The starting design is an 86-residue helical minibinder against a DUF1934 domain-containing protein from Stomatobaculum. Its fourth helix lies across the target's strands and loops, its second helix meets loops alongside, and its C-terminal tail rests on hydrophobic strand residues. All structures and binding effects described here are computed, not measured.

Target sequence: MTEDVLVTISGKHLIGGESESEDVELLVPGTYRCTDEGIHEIVYEEPAEEESFGTKNTLRIDGSSMRIEKRGGCTAELCFLNSAERTRCNYRTPYGTFLIGISTSDFRVTVTENCITAELIYAMDVGDAFLKDCEMKVEVRAREGMPDEI

Starting design: SKRKRKELEDFKEFLEKVKKKAEEEGDEKLAKRIEKMIKAAEKALEDPELSLYYVFQQRGFQLYAETLAVALHNGIDISDVPIDLF

Here is the predicted structure of the unmutated complex.
């Protein structure tokens, strides 16, 4: 894996155990390292607009979990654990804090020389909002060190 | 597809409700930022294959989360909001 990477985060809605659609939710450049403990760590930033501070995201992936730590304009730690345990996060924004509950029912990580893929099924609740089942795919792909124009 | 178009239309309607609340609270900067998301959603309705990708790719999840916080704080229905917040 190169230090310069492209991060893709996409989601699907699950109806009757079959995906209805797949949408790309985020496509951004990032930086990669592997920790001494074998954790894949990816840093990427959400752009800052003139009225707000940007948010730095740290994505941590291992064989049994994925964590997204957000700092800056928004502050949160989202945990997707391959277990029955529901995780909870206080998602802080300049306009208020809300609660997210995440229950991850399936988690698969594939690591190759140039690509890390995490695929998971989770249920999310947001405040008093609906609990829905989703599929998420995170792809971290090596870049050749030059900007890729898409 | 018809399903993606309806989802985007519902998301635009949600954004319009939150924008209105920001205007009522006198937060012109937030209202202007939400209007940019509304315009991106309108453009994506011309090509539903790019709907949510175009909105979030251009603006990131931070503004979306700010919009959701406003909605939750003000009792605005979020049942039409996309599930993915990452």
């Amino acid at each position: 894996m190169t230090e310069d990477v492209l991060v893709t985060i996409s989601g699907k809605h699950l109806i009757g155990g079959e995906s209805e659609s797949e949408d790309v939710e985020l496509l951004v450049p990032g930086t990669y390292r592997c920790t001494d403990e074998g954790i894949h760590e990816i840093v990427y930033e959400e752009p800052a607009e003139e009225e707000s501070f940007g948010t730095k995201n740290t994505l941590r992936i291992d064989g049994s979990s994925m964590r997204i730590e957000k700092r800056g304009g928004c502050t949160a730690e989202l945990c997707f654990l391959n277990s029955a345990e529901r995780t909870r996060c206080n998602y802080r924004t300049p306009y208020g804090t809300f609660l997210i509950g995440i229950s991850t029912s399936d988690f698969r990580v594939t690591v190759t020389e140039n690509c890390i893929t995490a695929e998971l099924i989770y249920a999310m609740d947001v405040g008093d909002a609906f609990l829905k089942d989703c599929e998420m795919k995170v792809e971290v792909r090596a870049r050749e060190g030059m900007p890729d124009e898409i | 597809s018809k399903r993606k178009r309806k989802e985007l239309e519902d998301f635009k309607e949600f954004l319009e409700k939150v924008k209105k609340k920001a205007e009522e609270e006198g937060d012109e900067k937030l209202a202007k930022r939400i209007e940019k998301m509304i315009k991106a959603a309108e453009k994506a309705l011309e090509d539903p294959e790019l709907s949510l990708y175009y909105v979030f790719q251009q603006r990131g999840f931070q503004l979306y989360a700010e919009t959701l916080a406003v909605a939750l704080h003000n009792g605005i229905d979020i049942s039409d909001v996309p599930i993915d917040l990452f």

## Candidate 1: F86Q

The binder's last residue, Phe86, nestles against the target's Ile68, Tyr122 and Met136. With F86Q, the design is expected to be a much weaker binder, and no reliable pose emerges. A polar amide is probably a poor substitute for an aromatic ring among these hydrophobic side chains.

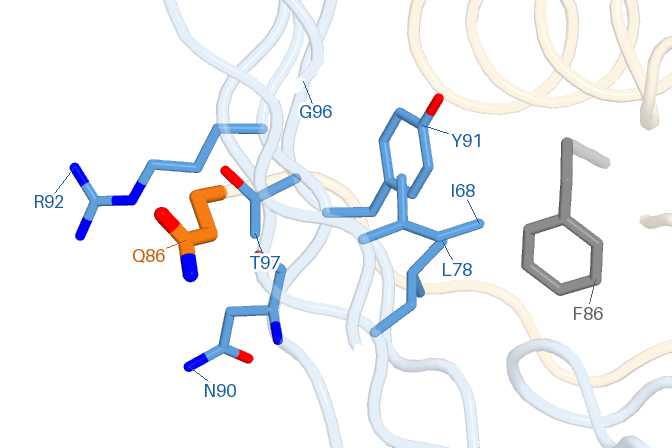
F86Q overlaid on the earlier pose, with the old side chain gray, the new one orange, and target residues including Ile68, Leu78 and Tyr91 blue. Throughout, dashed lines are the polar contacts of just the one model drawn; the description keeps to bonds found in a majority of the models.

## Candidate 2: R33Q

R33Q replaces a second-helix arginine that forms a salt bridge with target Glu49 and a hydrogen bond with target Ser52. The mutation is predicted to destabilize the complex greatly, leaving the binder's placement uncertain. Shorter and uncharged, glutamine likely cannot hold this acidic loop as arginine does.

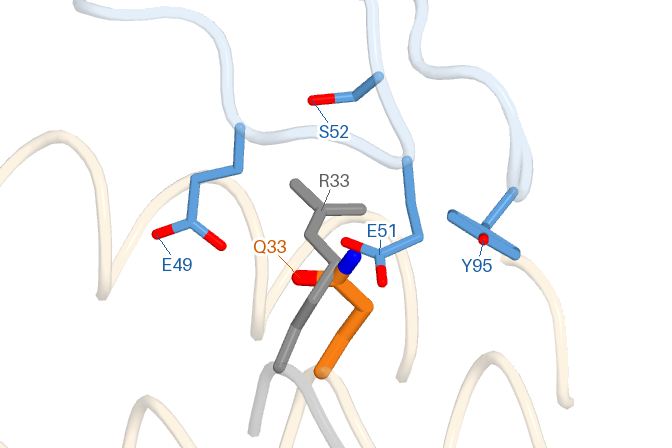
R33Q on the earlier pose, near target Glu49, Glu51 and Ser52.

## Candidate 3: F61I and E66Q

In the fourth helix, F61I changes a residue that touches target Leu26 and makes a backbone hydrogen bond to Glu46, while E66Q changes one lying against target Pro94 and Tyr95. A much weaker binder is expected. Without a dependable pose or either mutation tried alone, the loss cannot be assigned to one position.

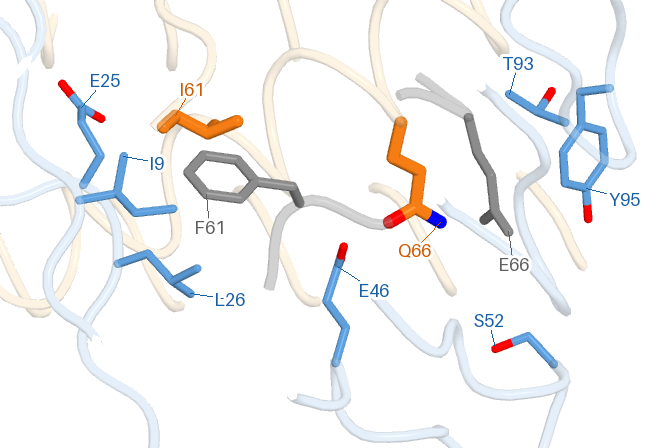
F61I and E66Q on the earlier pose, with target Leu26, Glu46 and Tyr95.

## Candidate 4: Q57M and E66W

Q57M alters a third-helix residue that only grazes target Glu25 and Leu27, and E66W replaces the glutamate beside target Pro94 and Tyr95. Together they are predicted to destabilize the complex severely, and no clear binding arrangement results. Tryptophan may crowd the loop, although the methionine could also contribute.

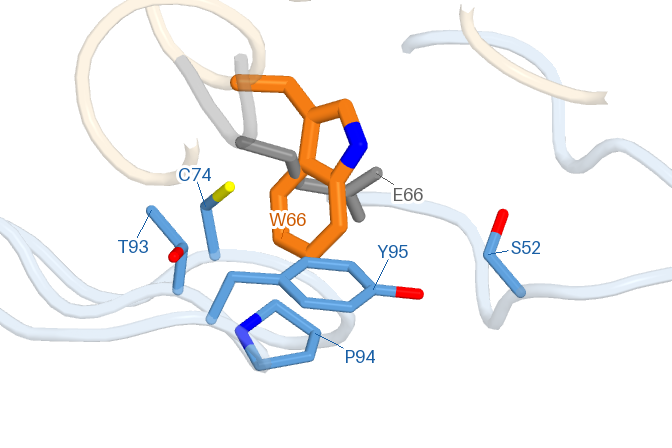
E66W on the earlier pose, beside target Thr93, Pro94 and Tyr95.

## Candidate 5: Q62E

Gln62, in the binder's fourth helix, hydrogen-bonds with target Glu46, Phe53 and Thr55 and fits against Gly73 and Cys74. Q62E is expected to give a far weaker binder, with no trustworthy pose. Glutamate keeps the shape but loses the side chain's hydrogen-bond donor, and its charge may repel target Glu46.

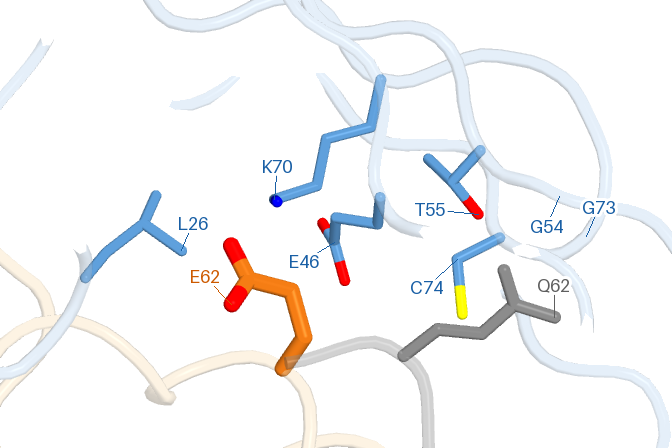
Q62E on the earlier pose, among target Glu46, Thr55, Gly73 and Cys74.

## Candidate 6: D84L

D84L replaces a tail aspartate that just brushes target Gly11 and Tyr122. It is predicted to stabilize the complex, and this candidate succeeds the starting design as the best design so far. Leu84 makes no persistent target contact, so contacts do not explain the gain. Removing a charge from a largely hydrophobic stretch may make the tail easier to bury.

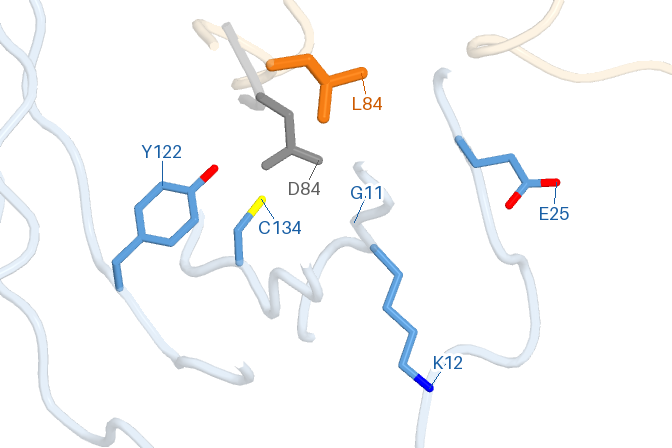
D84L near target Gly11, Lys12 and Tyr122.

## Candidate 7: L30F

Leu30, on the binder's second helix, leans on target Tyr95. Adding L30F is expected to produce a stronger binder, and the mutation is carried forward. Phe30 meets the same tyrosine, plausibly offering it a broader, aromatic surface. The gain comes even though binder Gln62 loses hydrogen bonds to target Phe53 and Thr55, and binder Ala69 parts from the tyrosine.

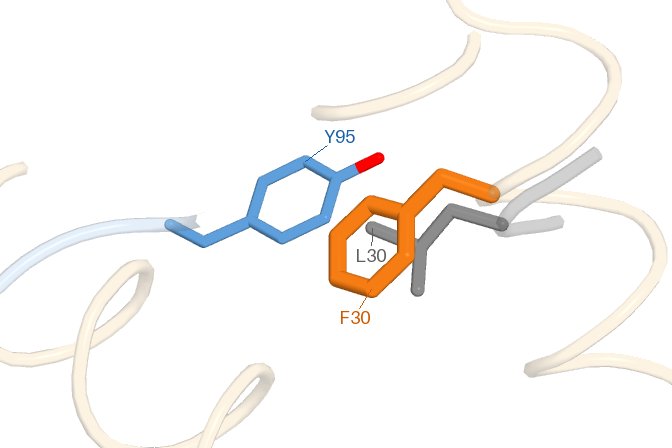
L30F beside target Tyr95.

## Candidate 8: E7F

E7F changes a first-helix glutamate with no lasting target contact. The candidate is expected to bind about as well as the best design so far and is set aside. Phe7 does reach target Glu20 and Ser21, but this polar loop probably offers a hydrophobic ring little reward.

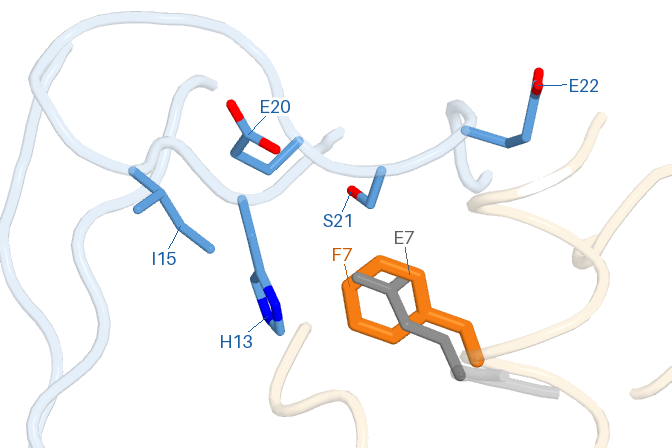
E7F near target Glu20, Ser21 and Glu22.

## Candidate 9: Q62T and S79W

Q62T shortens the binder residue resting on target Gly73 and Cys74, and S79W enlarges a tail serine with no regular partner on the target. The pair is predicted to destabilize the complex greatly, and the pose is unresolved. Beta-branched threonine may suit the helix poorly, or tryptophan may disturb the tail; their effects cannot be separated.

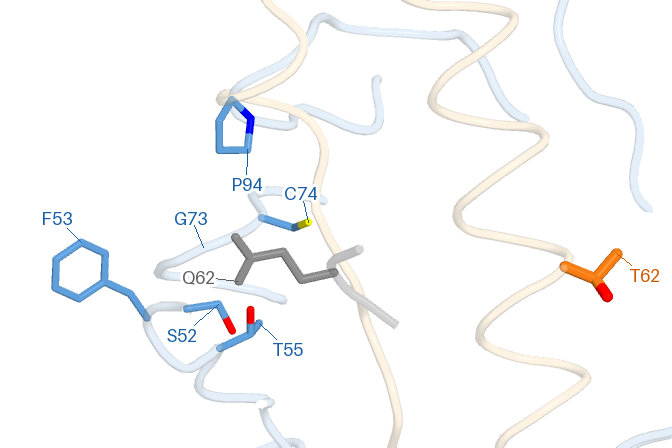
Q62T on the earlier pose, with target Thr55, Gly73 and Cys74.

## Candidate 10: I83V

I83V trims a tail isoleucine that touches target Met124. Predicted stability is essentially unchanged, so isoleucine stays. Val83 touches target Met124 and Leu131, and binder Leu85 also reaches the methionine, suggesting that either branched hydrophobic residue can serve here.

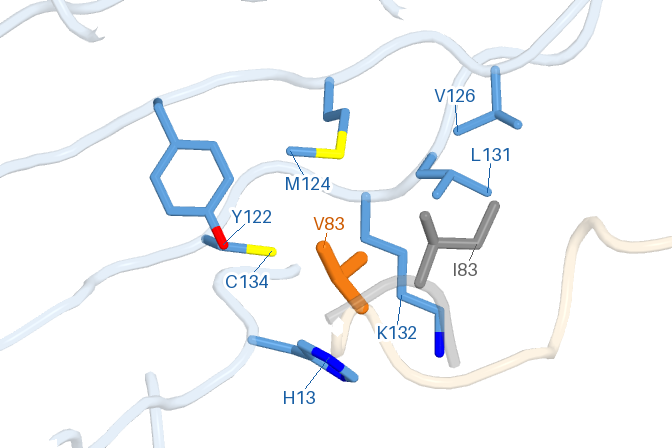
I83V among target Met124, Val126 and Leu131.

## Candidate 11: S79Q

S79Q alone replaces the tail serine, which still has no consistent target contact. This candidate is expected to be a much weaker binder and cannot be placed reliably. The contacts offer no explanation for so large an effect.

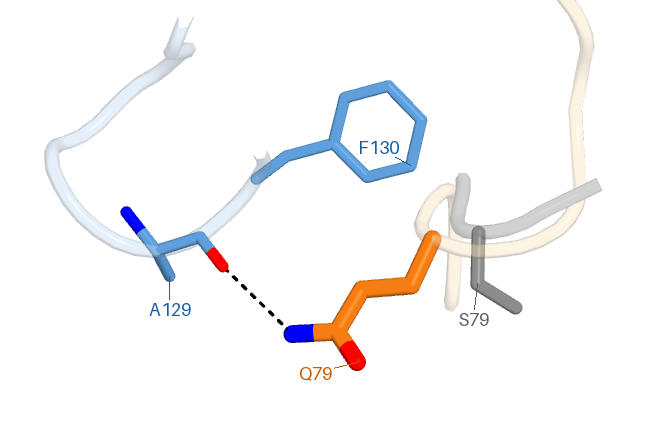
S79Q near target Ala129 and Phe130.

## Candidate 12: F30V

F30V exchanges the binder ring lying against target Tyr95 for a small branched side chain. The mutation is predicted to destabilize the complex, so Phe30 remains. Val30 still touches the tyrosine, but binder Asp27 loses its hydrogen bond to it, and new bonds from binder Ser51 and Leu52 to target Glu22 apparently do not compensate. Phenylalanine outranks both leucine and valine, consistent with a preference for aromatic packing.

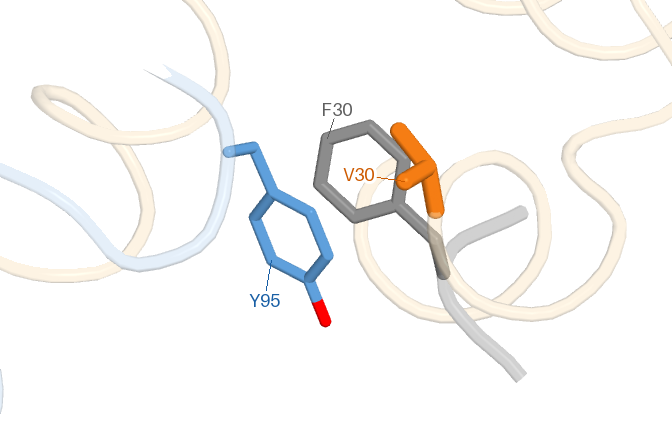
F30V beside target Tyr95.

## Candidate 13: L50G

L50G removes a binder loop side chain that has no sustained contact with the target. Neither a stronger nor a weaker binder is expected, and leucine is retained. Gly50 likewise finds no partner, and binder Arg33 loses some packing against target Glu49. This position seems to contribute little.

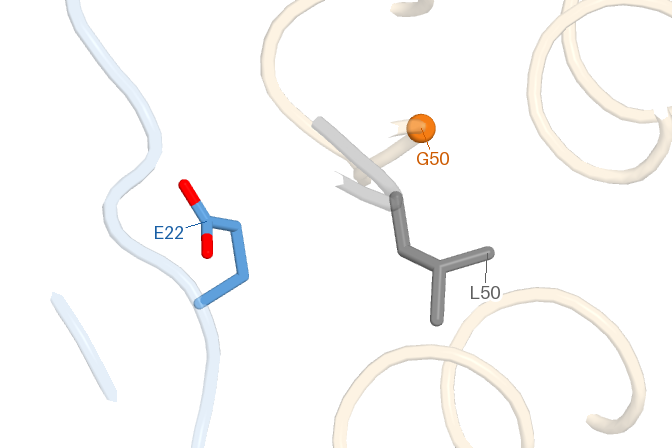
L50G near target Glu22.

## Candidate 14: Y53K and R59G

In the third helix, Y53K replaces a tyrosine without a stable target contact, and R59G removes an arginine that initially paired with target Glu49 but now only skims it and Ala48. The combination is predicted to stabilize the complex, and both mutations join the best design so far.

Lys53 forms a salt bridge with target Glu25, while Gly59 hardly reaches target Glu49. Binder Ser51, Phe61 and Ile83 gain packing against target Glu22, Glu25 and Lys132, respectively. A positive charge facing this acidic stretch is a plausible cause, but neither mutation is tested alone.

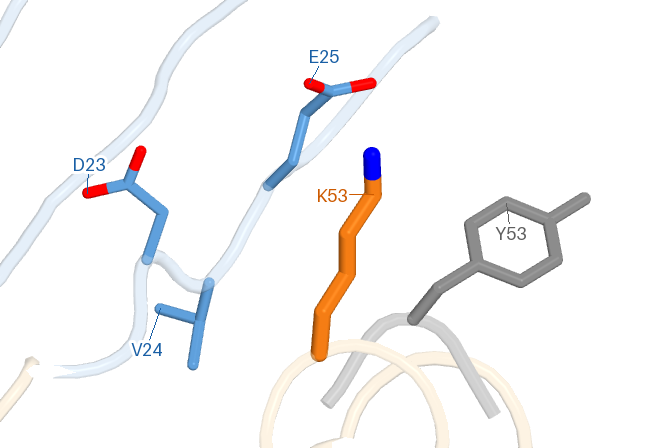
Y53K with target Asp23, Val24 and Glu25.

## Candidate 15: K4R

Lys4, in the binder's first helix, lies against target Glu22. K4R is predicted to leave stability about the same and is not adopted. Arg4 only grazes the glutamate, while binder Lys29 gains contact with target Glu51. Preserving the positive charge may be enough here.

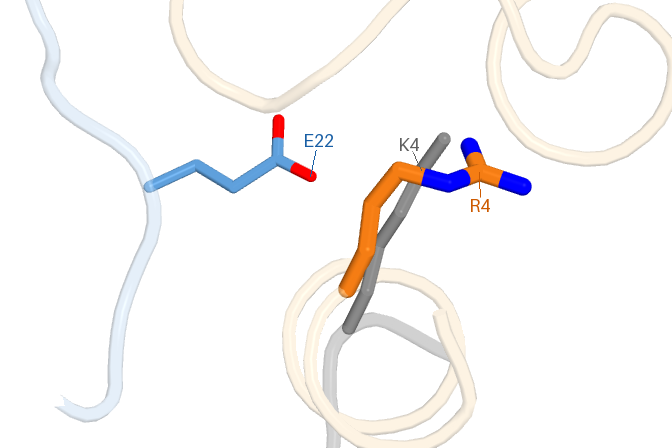
K4R beside target Glu22.

## Candidate 16: K29Q

K29Q neutralizes a second-helix lysine that has no firm target contact in the best design so far. An equally strong binder is expected, more or less, and lysine stays. Gln29 merely brushes target Glu51, which suggests a peripheral position where charge matters little.

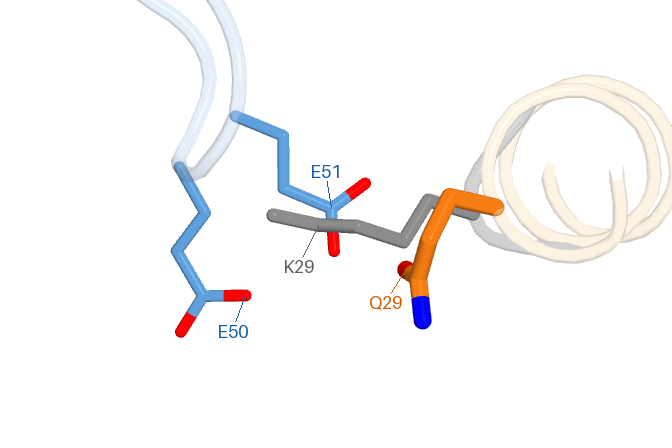
K29Q near target Glu50 and Glu51.

## Candidate 17: F61S and E66L

F61S removes the fourth-helix ring now spanning target Val24, Glu25 and Leu26, and E66L replaces the glutamate against target Pro94 and Tyr95. The result is expected to be a weaker binder and is dropped. Ser61 hydrogen-bonds to target Glu46, and Leu66 contacts target Thr93 and Tyr95. The new polar bond may not repay the lost packing on the strand, though either mutation could be responsible.

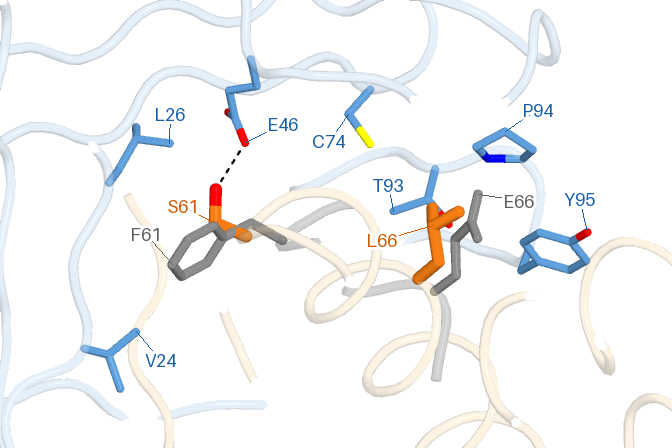
F61S and E66L with target Val24, Leu26, Glu46 and Tyr95.

## Candidate 18: S79M

Binder Ser79 now rests on target Phe130 and makes a backbone hydrogen bond to Lys132. S79M is predicted neither to stabilize nor to destabilize the complex appreciably, so serine is kept. Met79 preserves both interactions, perhaps because neither needs a hydroxyl. Glutamine fared far worse in an earlier design, so size alone does not explain this position.

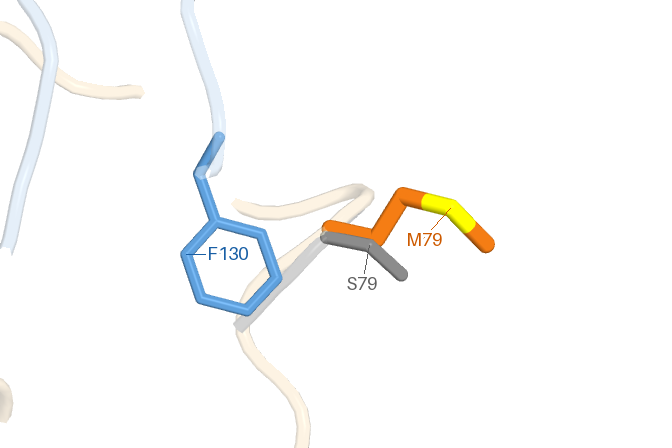
S79M beside target Phe130.

## Candidate 19: L84Y

L84Y replaces the tail leucine, which by now lies along target Lys12, His13 and Val24. Expected binding strength is about the same, and leucine stays. Tyr84 keeps those contacts, adds target Gly11 and hydrogen-bonds to the backbone of target His13, while binder Phe86 loses contact with target Ser10. The gains and losses may cancel.

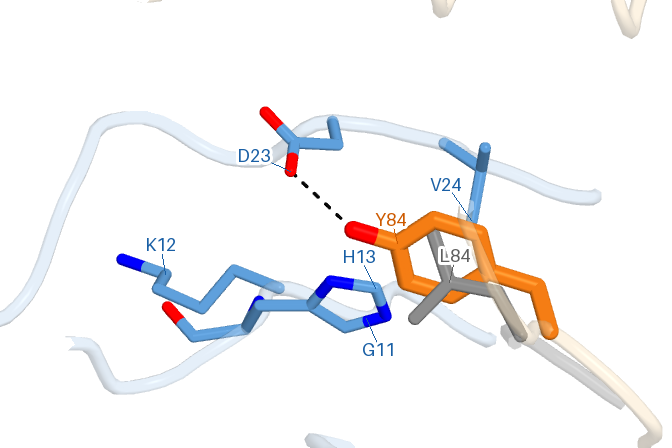
L84Y among target Gly11, Lys12, His13 and Val24.

## The resulting design

The best design overall is candidate 14, which carries L30F, Y53K, R59G and D84L. It is expected to be a much stronger binder than the starting design, and its interface is modelled with confidence.

Final sequence: SKRKRKELEDFKEFLEKVKKKAEEEGDEKFAKRIEKMIKAAEKALEDPELSLKYVFQQGGFQLYAETLAVALHNGIDISDVPILLF

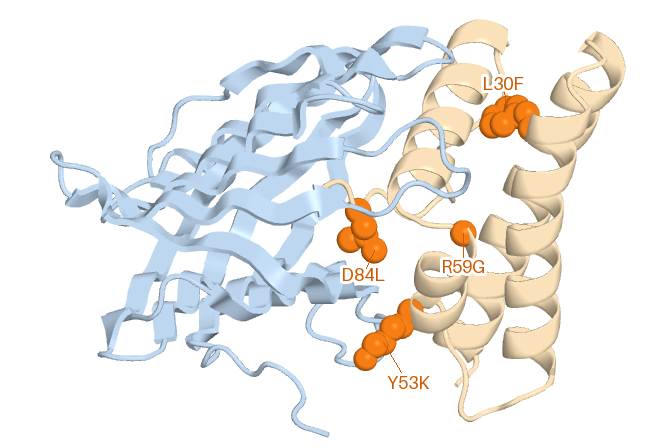
The final complex, with the target pale blue, the binder pale orange and the side chains that differ from the start as orange spheres.

The predictions favor a hydrophobic tail along the target's strands. Binder position 83 accepts isoleucine or valine, 84 does better with leucine than aspartate and also accepts tyrosine, and Leu85 and Phe86 cover hydrophobic residues including target Phe98, Ile100 and Met136. The binder's fourth helix supplies the central packing, with Phe61 on target Val24 to Leu26, neutral Gln62 on target Gly73 and Cys74, and Leu68, Ala69 and Leu72 around target Phe98.

Around this core, they favor an aromatic residue at binder position 30 against target Tyr95 and an arginine at 33 paired with target Glu49. A lysine at 53 facing target Glu25 is also favored, at least together with glycine at 59.

They argue against a polar amide at binder position 86, a negative charge at 62, a small side chain at 30 and loss of the charge at 33. Paired changes at 61 and 66 and glutamine at 79 also warrant caution. Added contacts alone, as at positions 7 and 84, do not ensure stronger predicted binding.